Interviewer: The target is a bacterial BIG2 domain-containing protein: MRRIRLTALLLLVACDNPMTIPVAMSISISPAELSFTAIGQTASVIATVKDQNGAPMAAMIEWMTTDESVASISSEGPVSSITVTSAGTGTATIVASSHPVAVSAAVTVVQDSGATTTLPSADRG

The starting nanobody, numbered sequentially like the target, is: QVQLQESGGGLVQAGGSLRLSCAASGNIDSFAFRGWYRQAPGKEREFVAAISYFGFTLYADSVKGRFTISRDNAKNTVYLQMNSLKPEDTAVYYCASFNKGYWGQGTQVTVSS

Predicted structure:
Amino acid sequence: MRRIRLTALLLLVACDNPMTIPVAMSISISPAELSFTAIGQTASVIATVKDQNGAPMAAMIEWMTTDESVASISSEGPVSSITVTSAGTGTATIVASSHPVAVSAAVTVVQDSGATTTLPSADRG
Amino acid sequence: QVQLQESGGGLVQAGGSLRLSCAASGNIDSFAFRGWYRQAPGKEREFVAAISYFGFTLYADSVKGRFTISRDNAKNTVYLQMNSLKPEDTAVYYCASFNKGYWGQGTQVTVSS
């Protein structure tokens, strides 16, 4: 038997192992809303990039806050997870980008008053 | 220490155009969003536009379609092209390196009606 026929059959059936390069097709952010009730609170925020097959992929993430006086971030990237810290009352938006895709999370910070407004004040008037 | 220097502000009639520039010097992190805030007298600071190192752009709704942000990473400079200017665009415009708290001195933009 000649090996040429077997070699030709292998080339026709299994000659290619195509290289698939992941391409960023979508990005998600979790959580997409952060509600802080005091200054100095923290939360973790994670961005996940998915490729053309819907599979999670490694990606460089660029992070920003639209108002660092309301919500500050621990890193501008390239990490996929950051800590958001409430820095002041108001609203801000956290943006995660892995070109050409981006997503945002909404931040709201209120400062709850102390407990003195509910019960102890009635005694002292 | 990082320094941010704005230029290109001035007085312009409504409907006119200005181009702002922001040059950065010092040890600025190249992997950072750059852009502008603005503040009008008696108002809170407002986000205007930002651009990432890789070129993702973000605009406040009030300026979308009129303002264009760009950057030259080799010159460490960010630009804001402001077209179709309105009197409500009157403010001091501050160049910023978001998250790091670096700010320029500001450049006045005044749009007359």

Designer: All structures and verdicts on binding here come from computed predictions, not measurements.

Interviewer: What comes of giving the binder glutamate in place of Ala32, proline in place of Ser52 and arginine in place of Phe56?

Designer: In CDR1, Ala32 grazes target Glu76; in CDR2, Ser52 hydrogen-bonds to target Glu62, and Phe56 rests on target Ser97 and Ala102. The design is expected to reduce affinity sharply. No reliable pose emerges to explain why.

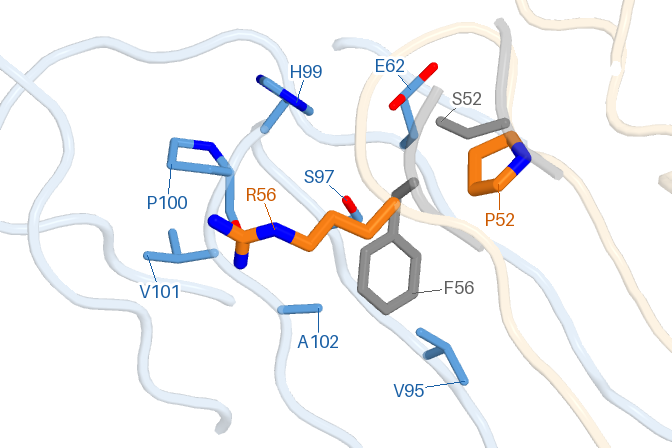
Binder Arg56 and Pro52 overlaid on the parent's pose near target Glu62 and Ser97, with old side chains gray, new ones orange and target residues blue. Dashes in these pictures mark polar contacts in a single prediction; only those that persist from model to model count as bonds in the text.

Interviewer: And glycine in place of Phe54, with tyrosine in place of Phe56?

Designer: Phe54 lies against target Met60 and Glu62, Phe56 against Ser97 and Ala102. This pair is expected to enhance affinity, and becomes the parent for further mutations. Gly54 keeps a backbone hydrogen bond to target Glu62 and adds one to His99, while Tyr56 preserves the packing. Glycine may let the loop settle closer.

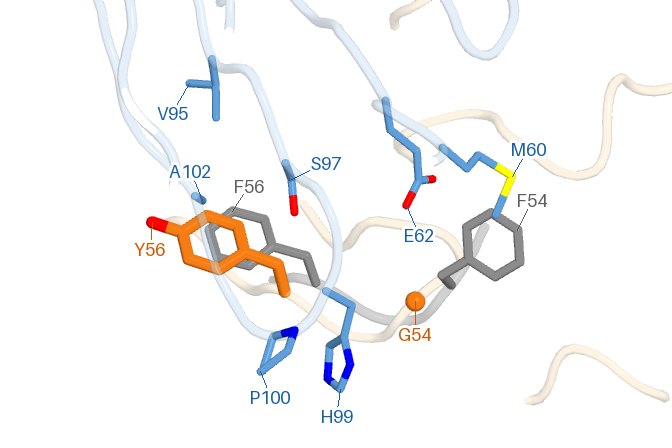
Binder Tyr56 and Gly54 near target Glu62, His99 and Ala102.

Interviewer: What about glycine in place of Ala32?

Designer: Ala32 now just brushes target Glu62. The mutation is expected to enhance affinity and is kept. Gly32's backbone hydrogen-bonds to that glutamate, perhaps because losing the methyl allows a closer approach, although two salt bridges elsewhere disappear.

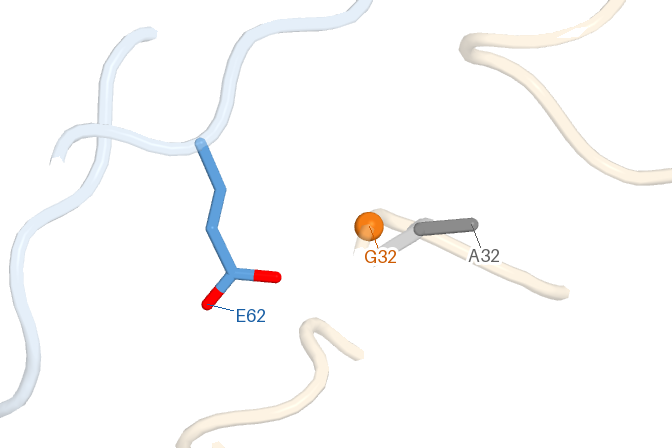
Binder Gly32 beside target Glu62.

Interviewer: Tyrosine in place of Phe33, and aspartate in place of Tyr56?

Designer: Phe33, in CDR1, covers target Glu62, Trp63, Met64 and Ser97; Tyr56 meets target Ser97 and Ala102. Affinity is expected to fall steeply. Tyr33 hydrogen-bonds to target Ser97 and Asp56 to His99, which apparently cannot repay the lost packing at 56.

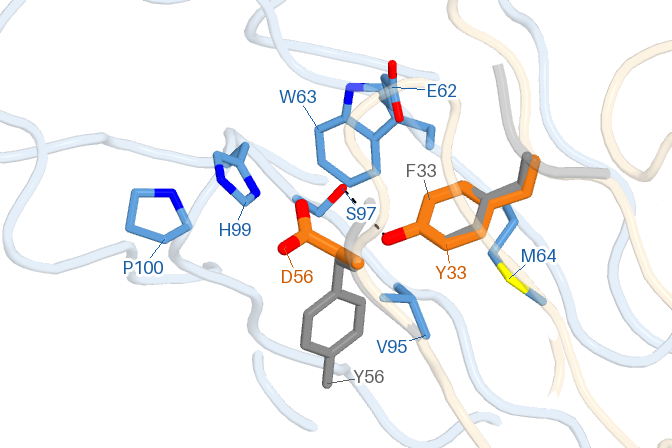
Binder Tyr33 and Asp56 near target Met64, Ser97 and His99.

Interviewer: How about aspartate in place of Phe33 and glutamine in place of Asn99?

Designer: Phe33 sits on the target's Met64 patch, and Asn99, in CDR3, skims target Trp63. Together the mutations are expected to reduce affinity greatly. The pose is uncertain, but burying a charge against methionine is plausibly costly.

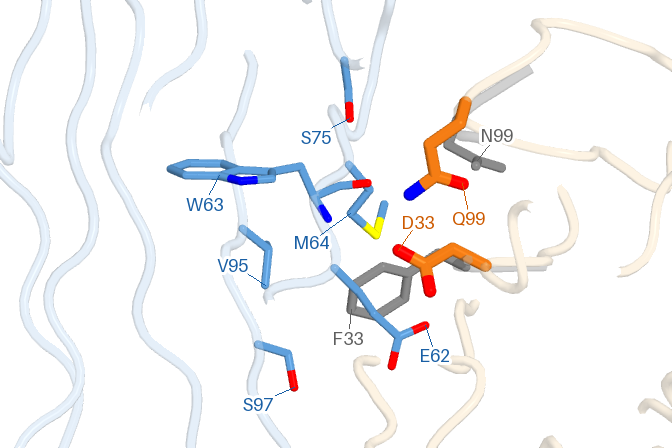
Binder Asp33 and Gln99 overlaid on the parent's pose near target Trp63 and Met64.

Interviewer: And tyrosine in place of Phe33 alone?

Designer: The original ring reaches from target Glu62 to Ser97. Adding a hydroxyl is expected to reduce affinity. Tyr33 keeps most of the packing and bonds to target Ser97, but stripping water from the hydroxyl may cost more than the bond returns. The loss is milder than with Asp56 included, suggesting that aspartate does its own harm.

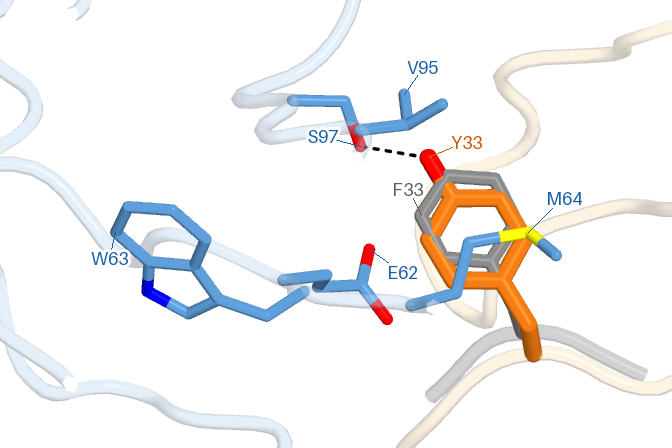
Binder Tyr33 against target Glu62, Met64 and Ser97.

Interviewer: What of leucine in place of Phe31, leucine in place of Phe33 and arginine in place of Gly101?

Designer: Phe31 contacts target Met60, Glu62 and Pro78, Phe33 covers the Met64 patch, and Gly101 grazes target Glu68. A large reduction in affinity is expected. The pose shifts: Leu33 holds only target Met64, Leu31 hardly reaches Glu62, and Arg101 finds no stable partner. The leucines may be too small to replace the rings.

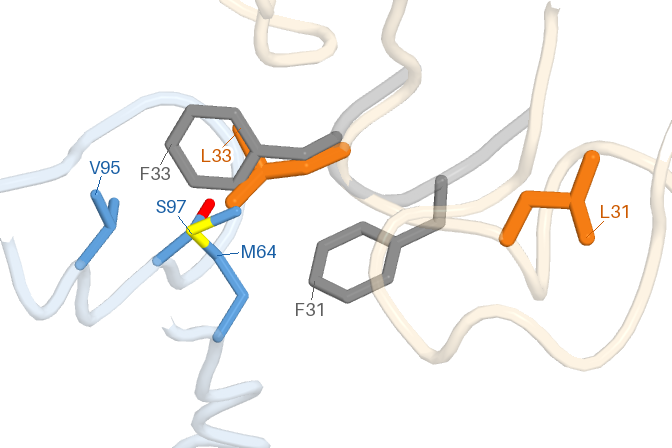
Binder Leu33 and Leu31 with target Met64 and Val95, the parent overlaid on the new pose.

Interviewer: Leucine in place of Phe33 again, with histidine in place of Asn99?

Designer: Both old residues meet target Trp63, Asn99 only faintly. This is expected to reduce affinity severely. Without a dependable pose, losing the ring is only a suspected cause.

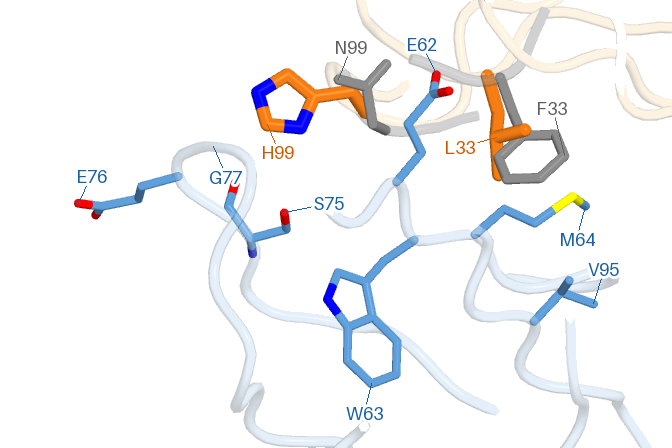
Binder Leu33 and His99 overlaid on the parent's pose near target Trp63 and Met64.

Interviewer: What about proline in place of Tyr53, phenylalanine in place of Leu58 and isoleucine in place of Phe98?

Designer: Tyr53's backbone bonds to target Glu62, while Leu58 in CDR2 and Phe98 in CDR3 touch target Met64. The trio is expected to enhance affinity and becomes the parent. Pro53 rests on target Glu62, Ile98 stays on Met64, and Phe58 spans Thr66, Thr93 and Val95. Binder Asn99 also gains a hydrogen bond to target Thr65's backbone. Broader nonpolar packing may outweigh the loss of binder Gly32's bond, though no mutation is isolated here.

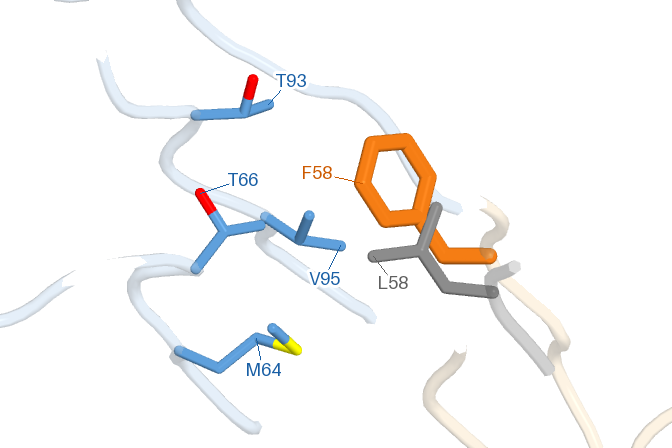
Binder Phe58 beside target Thr66, Thr93 and Val95.

Interviewer: Tyrosine in place of Ser52, tyrosine in place of Pro53 and histidine in place of Asn99?

Designer: Ser52 brushes target Ser97, Pro53 meets Glu62, and Asn99 bonds to Thr65. Expected affinity drops sharply. No trustworthy pose results, so crowding by the larger side chains is only a guess.

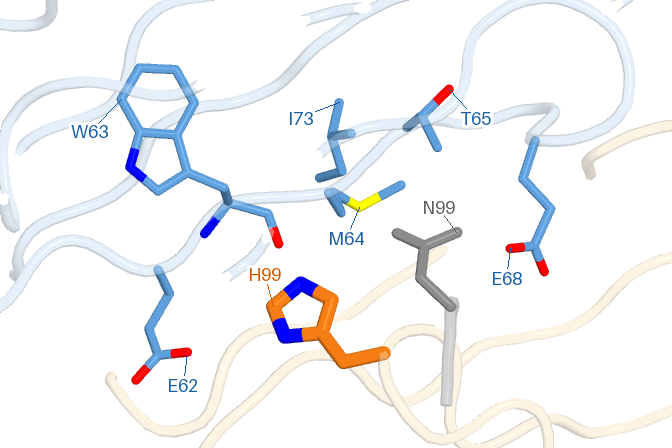
Binder His99 overlaid on the parent's pose near target Thr65 and Ile73.

Interviewer: And proline in place of Ile98?

Designer: Ile98 leans on target Met64. Proline is expected to reduce affinity greatly. It scarcely reaches that methionine, so lost packing is a likely cause, possibly along with a constrained CDR3 backbone.

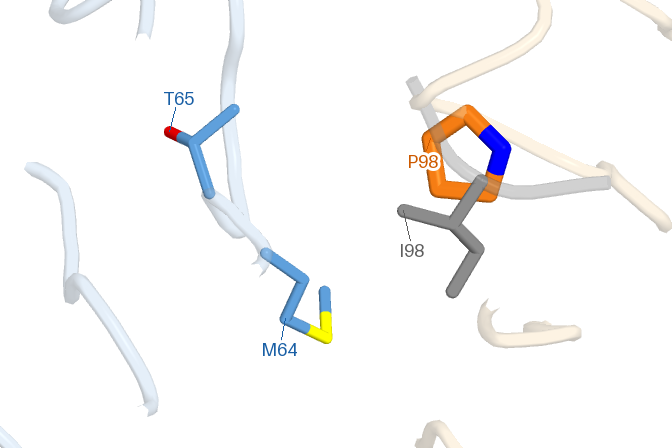
Binder Pro98 near target Met64 and Thr65.

Interviewer: How about tyrosine in place of Phe31, glutamate in place of Ser52 and tyrosine in place of Gly54?

Designer: Phe31 now lacks a lasting contact, Ser52 skims target Ser97, and Gly54's backbone bonds to target His99. The set is expected to reduce affinity. Tyr31 reaches target Glu62 and Gly77, Glu52 bonds to Ser97, and Tyr54 lies on His99, while binder Pro53 loses its packing. These mostly added contacts do not explain the result.

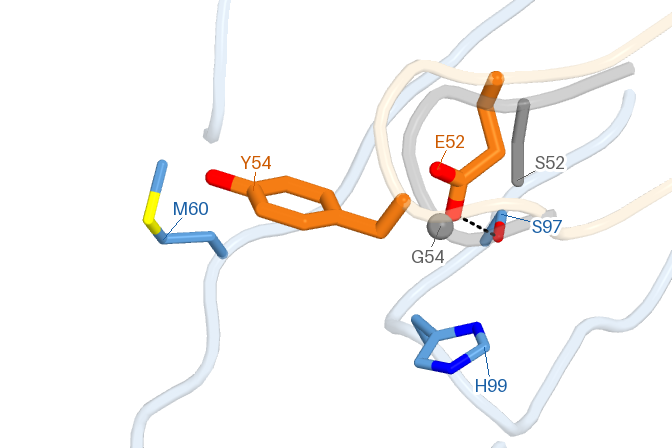
Binder Tyr54 and Glu52 near target Ser97 and His99.

Interviewer: Histidine in place of Tyr56, with tyrosine in place of Asn99?

Designer: Tyr56 covers target Val95 and Ala102, and Asn99 holds target Thr65's backbone. Much lower affinity is expected. The pose is unresolved, leaving either mutation a possible cause.

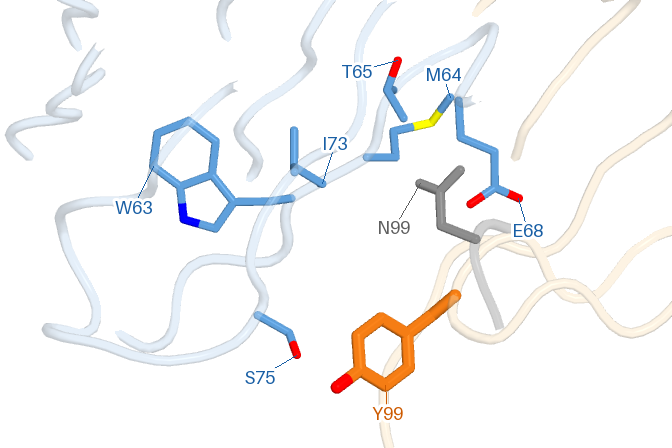
Binder Tyr99 overlaid on the parent's pose near target Thr65 and Ile73.

Interviewer: What about isoleucine in place of Ser30?

Designer: Ser30, in CDR1, has no consistent target contact. Affinity is expected to stay about the same, and the parent stands. Isoleucine finds no partner either, which probably explains it.

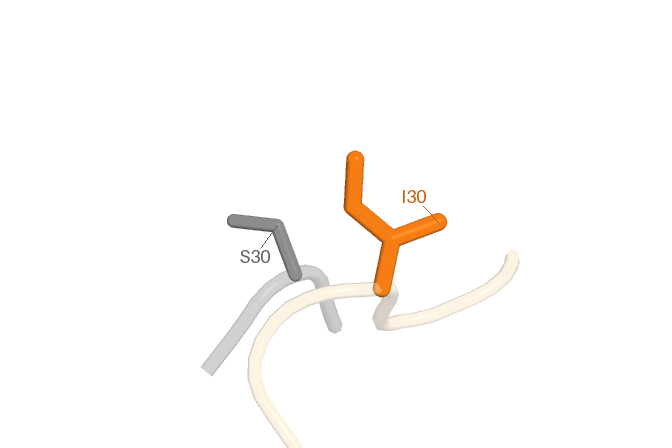
Binder Ile30, with no target residue near enough to draw.

Interviewer: Leucine in place of Ile98 and tyrosine in place of Asn99?

Designer: The old pair engages target Met64 and Thr65. This design is expected to reduce affinity heavily. Leu98 still meets the methionine, but Tyr99 lies on target Glu76 instead, so the missing Thr65 bond may matter.

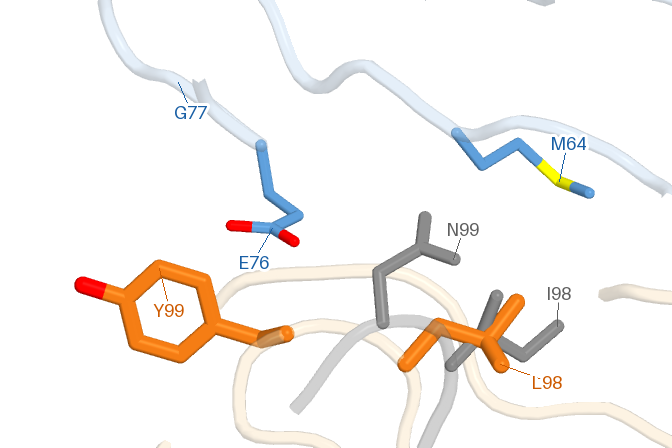
Binder Tyr99 and Leu98 near target Met64 and Glu76, the parent overlaid on the new pose.

Interviewer: And asparagine in place of Gly32, methionine in place of Ile98 and tyrosine in place of Asn99?

Designer: Gly32 grazes target Glu62; the others hold target Met64 and Thr65. Again, a steep fall in affinity is expected. Asn32 has no steady partner, Met98 keeps target Met64, and Tyr99 bonds to the target backbone at Ser75 and Glu76. Binder Phe33 and Tyr56 both lose target Val95, suggesting disturbed central packing.

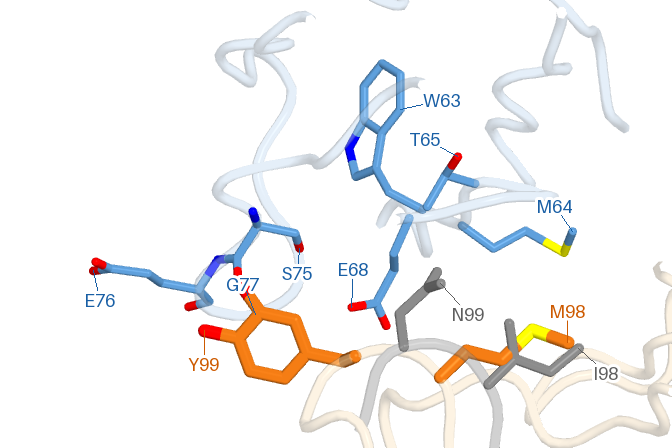
Binder Tyr99 and Met98 near target Met64, Ser75 and Glu76.

Interviewer: What of valine in place of Phe33?

Designer: Phe33 spans target Glu62, Trp63, Met64, Val95 and Ser97. Valine is expected to reduce affinity drastically. No convincing pose remains, presumably because a short, branched side chain cannot cover that surface.

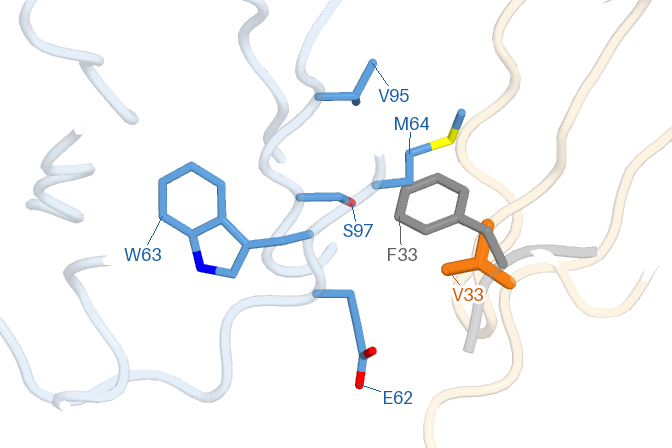
Binder Val33 overlaid on the parent's pose near target Met64 and Val95.

Interviewer: Threonine in place of Phe58?

Designer: The ring lies across target Thr66, Thr93 and Val95. Its removal is expected to reduce affinity greatly. Thr58 makes only glancing contacts, and binder Asn99 loses its bond, so the ring may steady the wider interface.

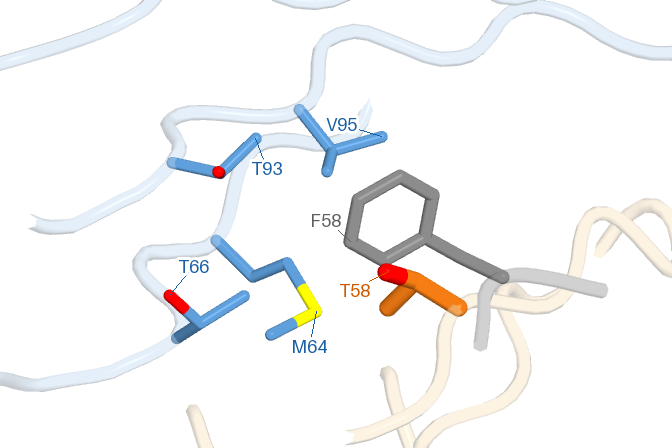
Binder Thr58 near target Thr66, Thr93 and Val95.

Interviewer: And phenylalanine in place of Tyr56, with aspartate in place of Phe58?

Designer: Both old rings touch target Val95, with Tyr56 also on Ala102 and Phe58 on the two threonines. Far weaker affinity is expected. There is no reliable pose, but aspartate seems poorly suited to those methyl-bearing side chains.

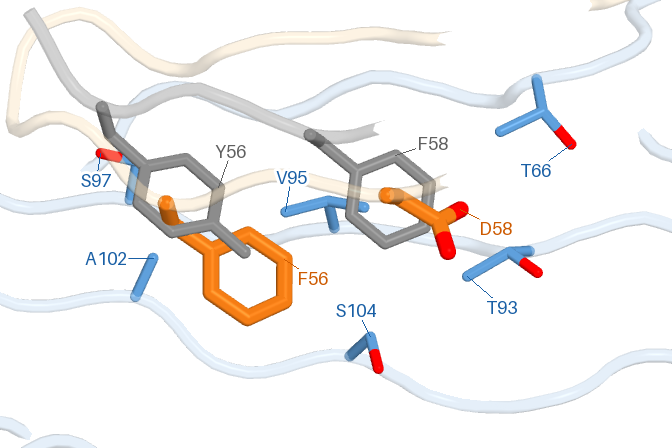
Binder Phe56 and Asp58 overlaid on the parent's pose near target Thr93, Val95 and Ala102.

Interviewer: Which design comes out best overall?

Designer: The one carrying Gly32, Pro53, Gly54, Tyr56, Phe58 and Ile98, which together are expected to enhance affinity greatly over the start: QVQLQESGGGLVQAGGSLRLSCAASGNIDSFGFRGWYRQAPGKEREFVAAISPGGYTFYADSVKGRFTISRDNAKNTVYLQMNSLKPEDTAVYYCASINKGYWGQGTQVTVSS

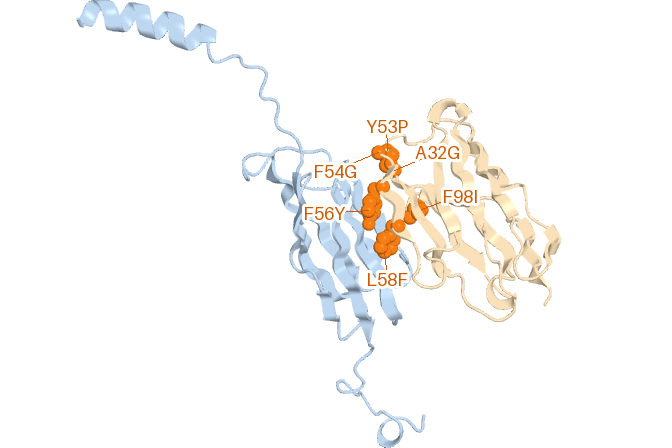
The final complex, target pale blue and binder pale orange, with side chains that differ from the start as orange spheres.

Interviewer: What does this target want from a binder?

Designer: The predictions favor broad nonpolar cover of the target's strands around Met64 and Val95. On the binder, that means phenylalanine at 33 and 58, an aromatic ring at 56 and a hydrophobic side chain such as isoleucine at 98, supported by framework Tyr37 and Phe47 on target Thr66. They also favor glycine at 32, compact Pro53 and Gly54 beside target Glu62 and His99, and Asn99 bonding to the target backbone, although 53, 54 and 99 only change alongside other positions.

They disfavor shrinking Phe33 or Phe58, adding a hydroxyl at 33, and proline at 98. Designs with charges at 33, 56 or 58, or larger residues at 52 or 99, also lose predicted affinity, and extra hydrogen bonds alone do not appear to make up for disturbed packing.